Target, a pili assembly chaperone N-terminal domain-containing protein from Hyphomicrobiales: MRSSLVAALGLMLVASGAHASSLRVSPVGLTVNPGAATSSIRVWNNDKSPLGVQVRVFRSRIVDGEEWLEPTTNVVASPPITKLAPGGENLVRIVRIAKTPVEEGERYRLLVDELPDPKRRKAGTINVLVRHSIPVRFESAQ

Starting minibinder, 63 residues: MTIFKLASEDKDYLYFEPVDDESNTILAVLKEVVKKKPPNAVLIKDENGEKLYFPPEGEKPFQ

This is the structural model for those sequences.
Amino acid sequence: MRSSLVAALGLMLVASGAHASSLRVSPVGLTVNPGAATSSIRVWNNDKSPLGVQVRVFRSRIVDGEEWLEPTTNVVASPPITKLAPGGENLVRIVRIAKTPVEEGERYRLLVDELPDPKRRKAGTINVLVRHSIPVRFESAQ
Amino acid sequence: MTIFKLASEDKDYLYFEPVDDESNTILAVLKEVVKKKPPNAVLIKDENGEKLYFPPEGEKPFQ
């Protein structure tokens, strides 16, 4: 269709000269034992360039068969931002701070994002970043 | 070809997330590059690298 040709008007040519950072996480799914409010994930940088990492926690709900993420204060990740040297690693603690019992269907999702590095970013280039999405569930105590 | 939607922003960047959940990549685009906040981005990979298109507002992206 001729109207489809308009999509070409927004061209931005980008050549990435840096190899993509290799952000790894483990585990890729987290179930916290009954009665425990704390667990952790490990993140590490398998590349030769420094890497910024942001960790955010969201409440996950299924609405009409679709996952919906919303802000929450029930669970926190610490530290929320860290910088990893080449080959470096760090531990991120996941803590449920809500004082109420764990509810049926209470689910969370961690988004572990590579951050753009201003030293490696230039105007006119695309920053292709890695995101790991990690389901988190707390098992009910007693 | 990967189609992205504008999902968030910070001081310096617009962040685009894939429309299809099978991709684990996001794009960070400097706000200065685009002047306006395009609702979508289309990433095409070819033998020469990656090219990014920003369809105008009100246009549907290519699949």

The site centres on a target strand running from Thr125 to Ser133. Binder Asn24, Ile26 and Ala28 pair with it through backbone hydrogen bonds, and binder Glu17 forms a salt bridge with its Arg131. Binder Tyr13 and Tyr15 rest against target Pro116, while binder Leu52 and Phe54 meet target Ile126 and Met12, respectively. All structures and outcomes here are computed, and none comes from an experiment. Each design adds binder mutations to the incumbent, the best design so far, and is compared with it.

Y53P replaces a tyrosine in binder strand 5 that grazes target Ala7, Ala8, Gly10 and Leu11. The design underperforms in silico, and no reliable pose is obtained. Proline lacks an amide hydrogen and restricts the backbone, so it may distort the strand.

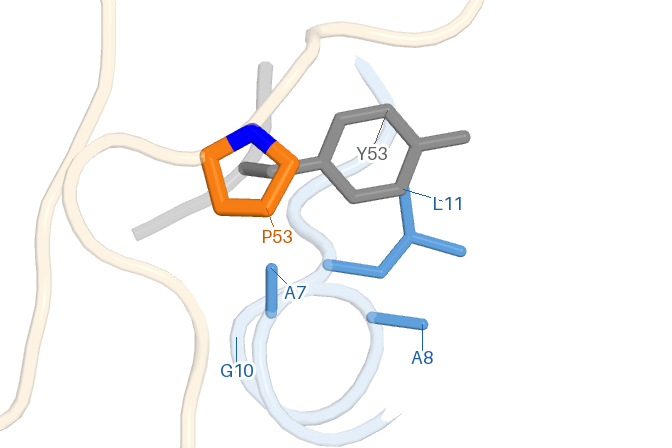
Y53P near target Ala7, Ala8, Gly10 and Leu11, with the old side chain in gray, the new one in orange and target residues in blue. Dashes in these pictures mark polar contacts in a single prediction; only those that persist from model to model count as bonds in the text.

E17I/K51E changes the strand 2 glutamate that pairs with target Arg131, along with a strand 5 lysine in marginal contact with target Met12 and Leu13. The modelled interaction gets weaker, and the binder's placement is uncertain. Isoleucine cannot keep the salt bridge, but either mutation could be responsible.

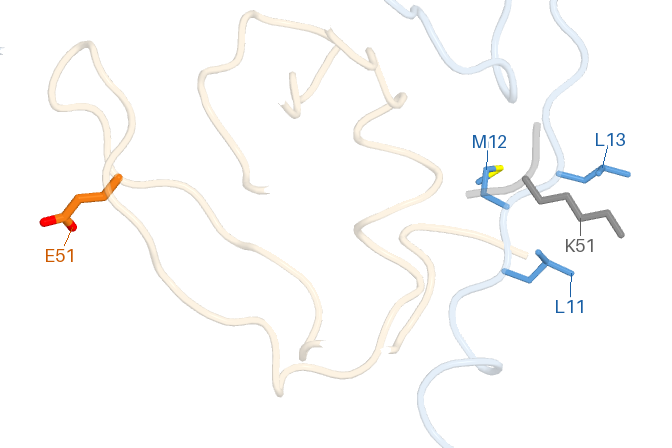
K51E beside target Leu11, Met12 and Leu13.

E59R reverses the charge of a binder loop residue that just reaches target Val6. It is predicted to be harmless but no improvement, so it is not kept. Binder Arg59 finds no lasting partner, which suggests that the position is peripheral.

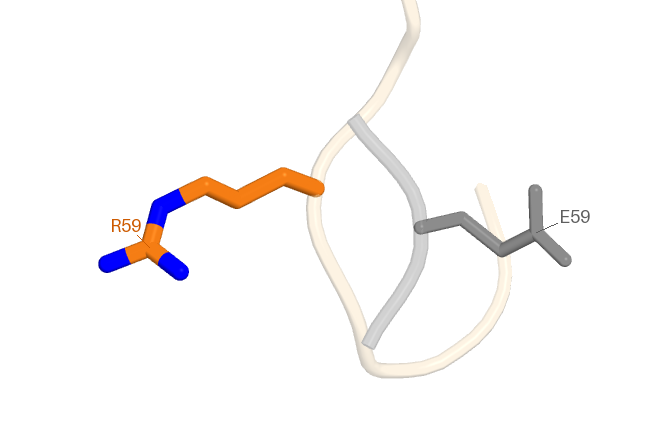
E59R, with no target residue near enough to draw.

A28L enlarges a strand 3 alanine that sits against target Pro116 and Leu129 and hydrogen-bonds through its backbone to target Asn127. The mutation is predicted to be harmful. No dependable pose emerges, though a plausible reading is that leucine crowds a spot where the two backbones approach closely.

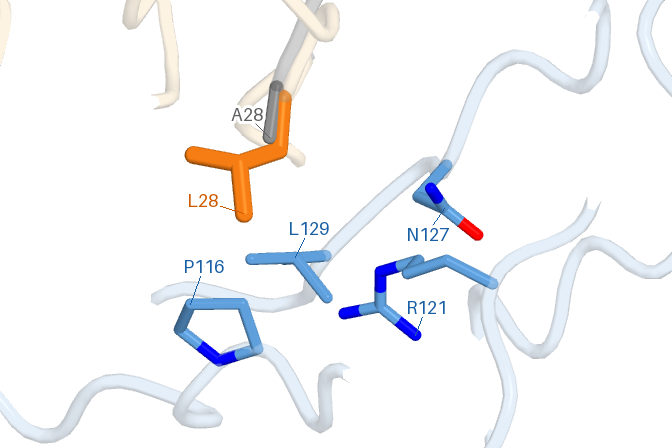
A28L among target Pro116, Arg121, Asn127 and Leu129.

L27H/E50M alters a strand 3 leucine lying against target Val128 and a strand 5 glutamate that brushes target Val14 and Val128. This design underperforms the incumbent in silico and has no well-defined pose. The more polar histidine may suit the valine less well, although the two mutations are not separated.

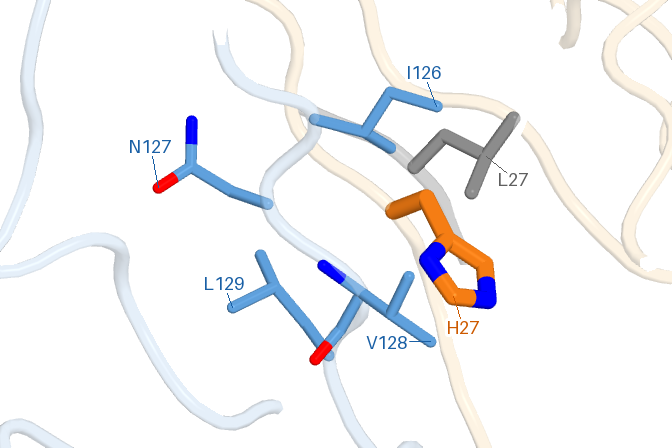
L27H opposite target Ile126, Asn127, Val128 and Leu129.

E17P mutates only the binder's salt-bridge partner for target Arg131. The modelled interaction weakens, leaving the pose unresolved. Loss of the charge pair is a likely cause, and proline may also disturb strand 2.

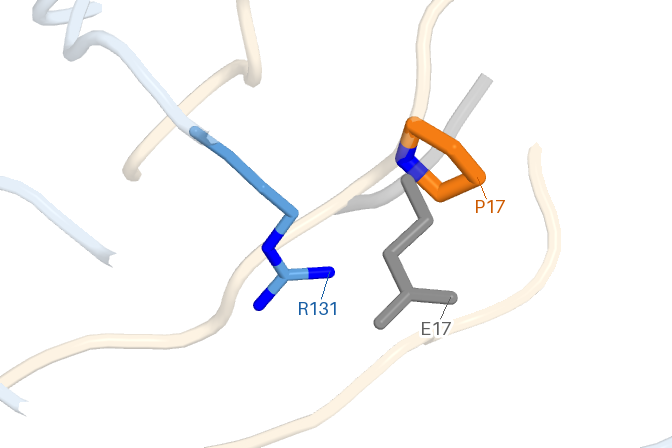
E17P next to target Arg131.

E17Y/Y53F puts an aromatic ring in place of that same glutamate and removes the hydroxyl from binder Tyr53, which skims target Ala7, Ala8, Gly10 and Leu11. Together the mutations are predicted to be harmful, and new contacts cannot be assigned. The result fits a preference for an acid facing target Arg131, but Y53F may contribute.

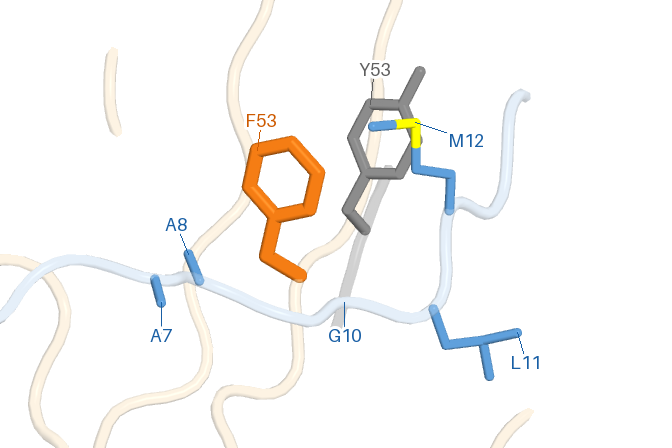
Y53F near target Ala7, Ala8, Gly10, Leu11 and Met12.

E22K/L30D changes a loop glutamate with no persistent target contact and a strand 3 leucine that lightly touches target Lys122 and Ala123. The design outperforms the start in silico and becomes the incumbent, carrying both mutations forward. Binder Asp30 forms a salt bridge with target Arg121, nestles against target Ala123 and Gly124, and pairs its backbone with that of target Thr125. Binder Lys22 has no steady partner. Elsewhere, binder Tyr13 reaches target Arg121, and binder Glu17 adds a salt bridge to target Arg56 while nearing the like-charged target Asp113. Binder Ala28 loses its packing against target Leu129. An acid suits this basic target loop, although the paired mutations leave the credit unassigned.

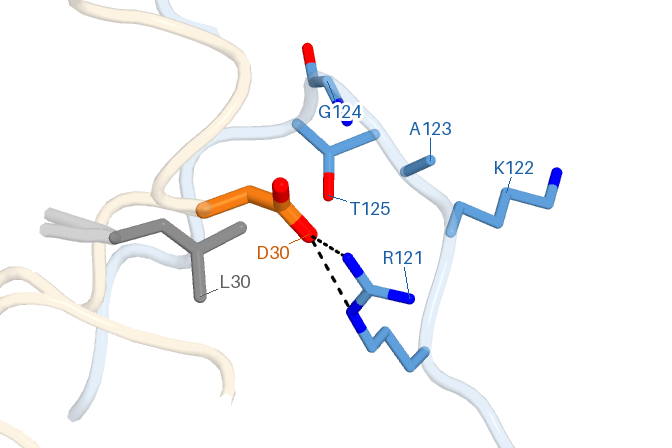
L30D beside the target segment from Arg121 to Thr125.

E17K/D21K turns two binder acids into bases. Binder Glu17 bridges target Arg56 and Arg131, while binder Asp21, in a loop, touches target Leu69 and lies close to target Glu67. The modelled interaction gets much weaker, with no trustworthy pose. Repulsion between binder Lys17 and the two arginines is a reasonable explanation, though D21K is not tested alone.

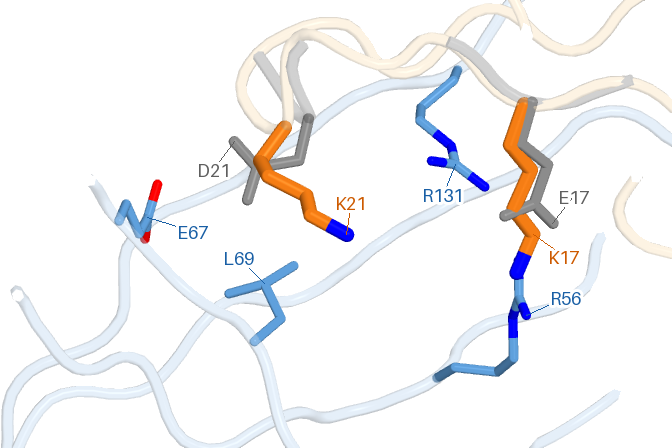
E17K/D21K with target Arg56, Glu67, Leu69 and Arg131.

E50V replaces a strand 5 glutamate whose backbone, in the incumbent, hydrogen-bonds to that of target Ala15. In silico, the design underperforms. The pose shifts, and binder Val50 bonds to the backbone of target Leu13 and contacts target Ile126. Binder Leu27 also gains contact with that isoleucine, but binder Val33 loses it, and binder Asp30 no longer packs against target Gly124. The rearrangement may cost more than the new hydrophobic contacts return.

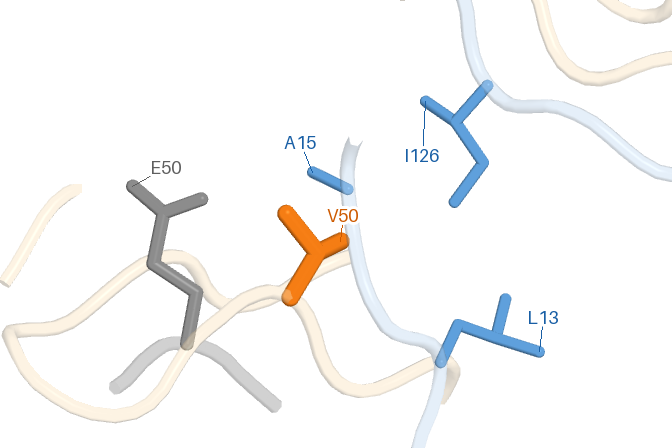
E50V near target Leu13, Ala15 and Ile126.

D21P mutates the binder loop aspartate that rests on target Leu69, near the negative charge of target Glu67. The modelled interaction gets much stronger, and the mutation joins E22K/L30D in the incumbent. Binder Pro21 lies against both target residues, and its backbone hydrogen-bonds to target Ser133. Farther away, target Met12 gains packing from binder Val33 and a backbone hydrogen bond with binder Leu52. Proline probably helps by removing charge repulsion, offering a nonpolar ring and stiffening the loop.

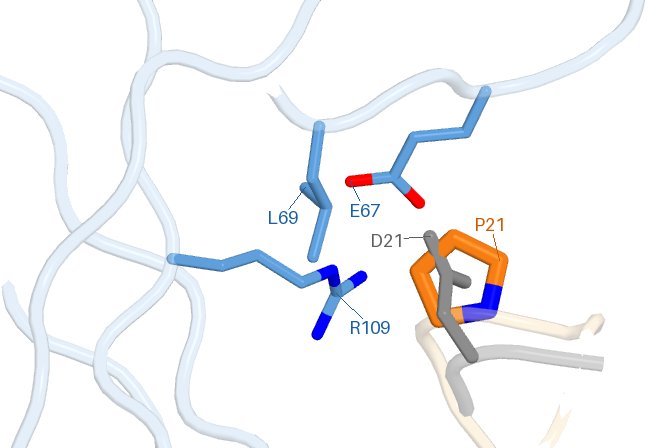
D21P with target Glu67, Leu69 and Arg109.

E17R/P18I changes neighbours in binder strand 2: the glutamate paired with target Arg56 and Arg131, and a proline that grazes the latter. The pair is predicted to be very harmful, and the binder cannot be placed reliably. As with lysine, a positive side chain at position 17 would face two arginines, although losing the proline may also matter.

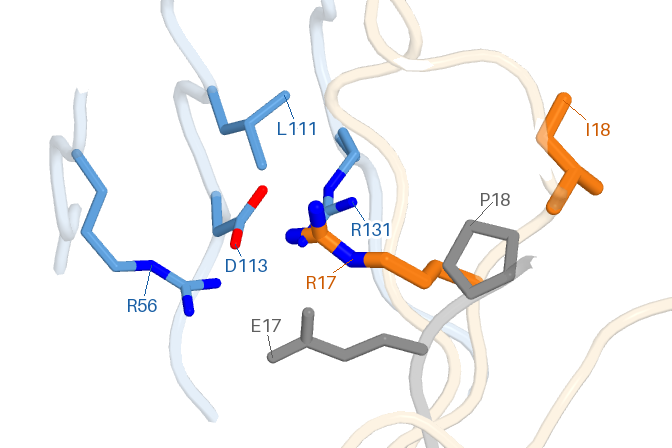
E17R/P18I facing target Arg56, Leu111, Asp113 and Arg131.

E17Y/F54D replaces the doubly bridged glutamate and a loop phenylalanine that now only skims target Leu9, Gly10 and Met12. The design underperforms by a wide margin in silico and yields no credible pose. Tyrosine cannot form the salt bridges, and aspartate is an unlikely match for that nonpolar target stretch, so both may contribute.

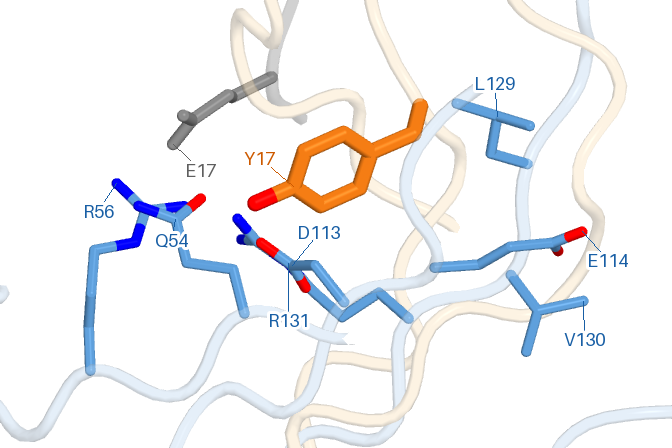
E17Y among target residues including Arg56, Asp113, Leu129 and Arg131.

K51E, this time alone, reverses the charge of the strand 5 lysine, which lightly contacts target Leu11 and Met12 in the incumbent. The modelled interaction becomes far weaker. In the shifted pose, binder Glu51 has no stable target contact, binder Val33 and Leu52 lose their links to target Met12, and binder Leu52 also leaves target Ile126. The lysine's own sparse contacts do not explain so large an effect, and it may help position the strand indirectly.

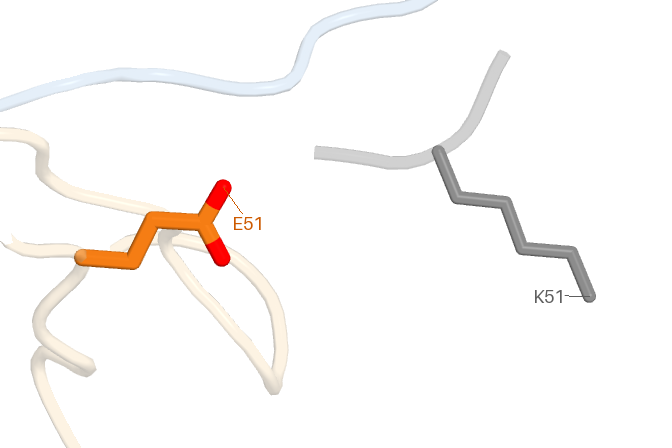
K51E, with no target residue within drawing distance.

D30S removes the binder carboxylate that pairs with target Arg121, at a position that also contacts target Ala123, Gly124 and Thr125. The mutation is predicted to be harmful. Binder Ser30 keeps the hydrogen bonds to target Gly124 and Thr125, but target Arg121 loses its salt bridges to both this position and binder Asp12. Binder Tyr13 trades packing against target Pro116 for a hydrogen bond to the backbone of target Lys122, and binder Glu32 meets target Gly124. These gains apparently fail to replace the charge pairs.

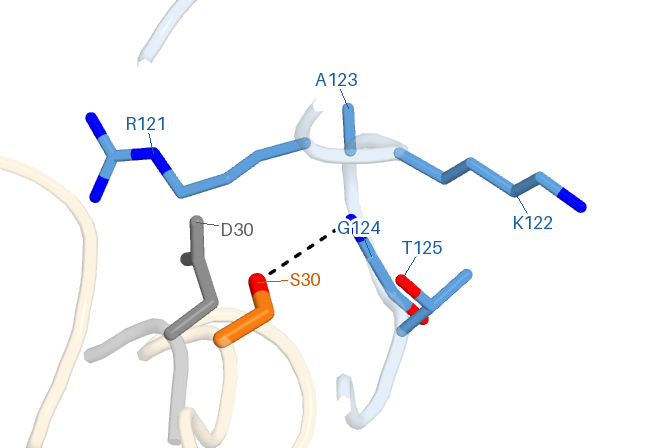
D30S alongside target Arg121, Lys122, Ala123, Gly124 and Thr125.

D30G strips the whole side chain from the same aspartate, which engages target Arg121 and the backbone of target Gly124. The modelled interaction weakens sharply, and the pose is uncertain. Glycine offers neither the charge nor the side-chain hydrogen bond that serine retains, and its flexibility may loosen strand 3, which could explain the larger loss.

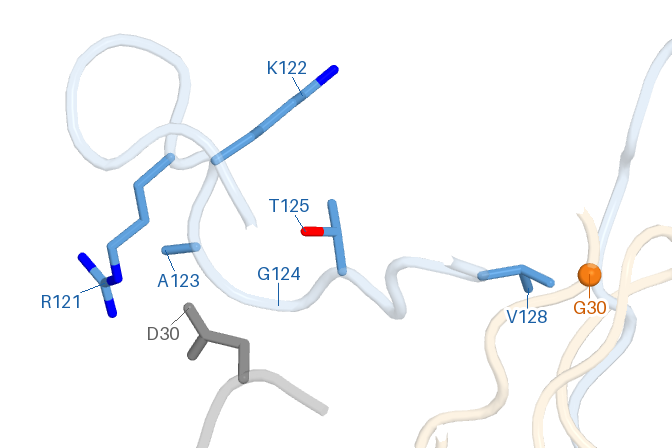
D30G near target Arg121 through Thr125 and Val128.

The best design overall is D21P/E22K/L30D, which far outperforms the start in silico and has a confidently predicted interface: MTIFKLASEDKDYLYFEPVDPKSNTILAVDKEVVKKKPPNAVLIKDENGEKLYFPPEGEKPFQ

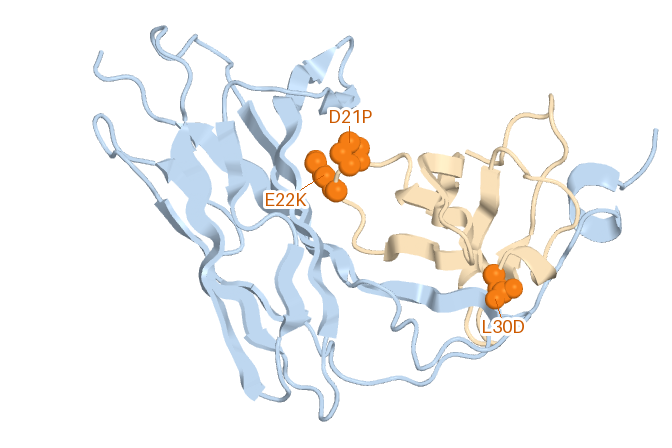
The final complex, with the target in pale blue, the binder in pale orange and side chains that differ from the start as orange spheres.

The predictions favor a binder that pairs its backbone with the target strand from Thr125 to Arg131, here through binder Asn24, Ile26, Ala28 and Asp30. Along this pairing, the preferred design has hydrophobic side chains at positions 26 and 27 and a small one at 28. Binder Tyr13 and Tyr15 cover target Pro116, while binder Val33 and Leu52 engage target Met12 and Ile126.

Acids are favored where the target presents arginines. At binder position 30, facing target Arg121, aspartate ranks above serine and far above glycine. Binder Glu17 faces target Arg56 and Arg131, and every design lacking it underperforms in silico, although only proline is tested there alone. Beside target Glu67 and Leu69, proline is strongly preferred to aspartate at binder position 21. In strand 5, the predictions favor keeping binder Glu50, Lys51 and Tyr53. They argue against proline at strand positions 17 and 53, a bulky leucine at 28, valine at 50 and, especially, glutamate at 51.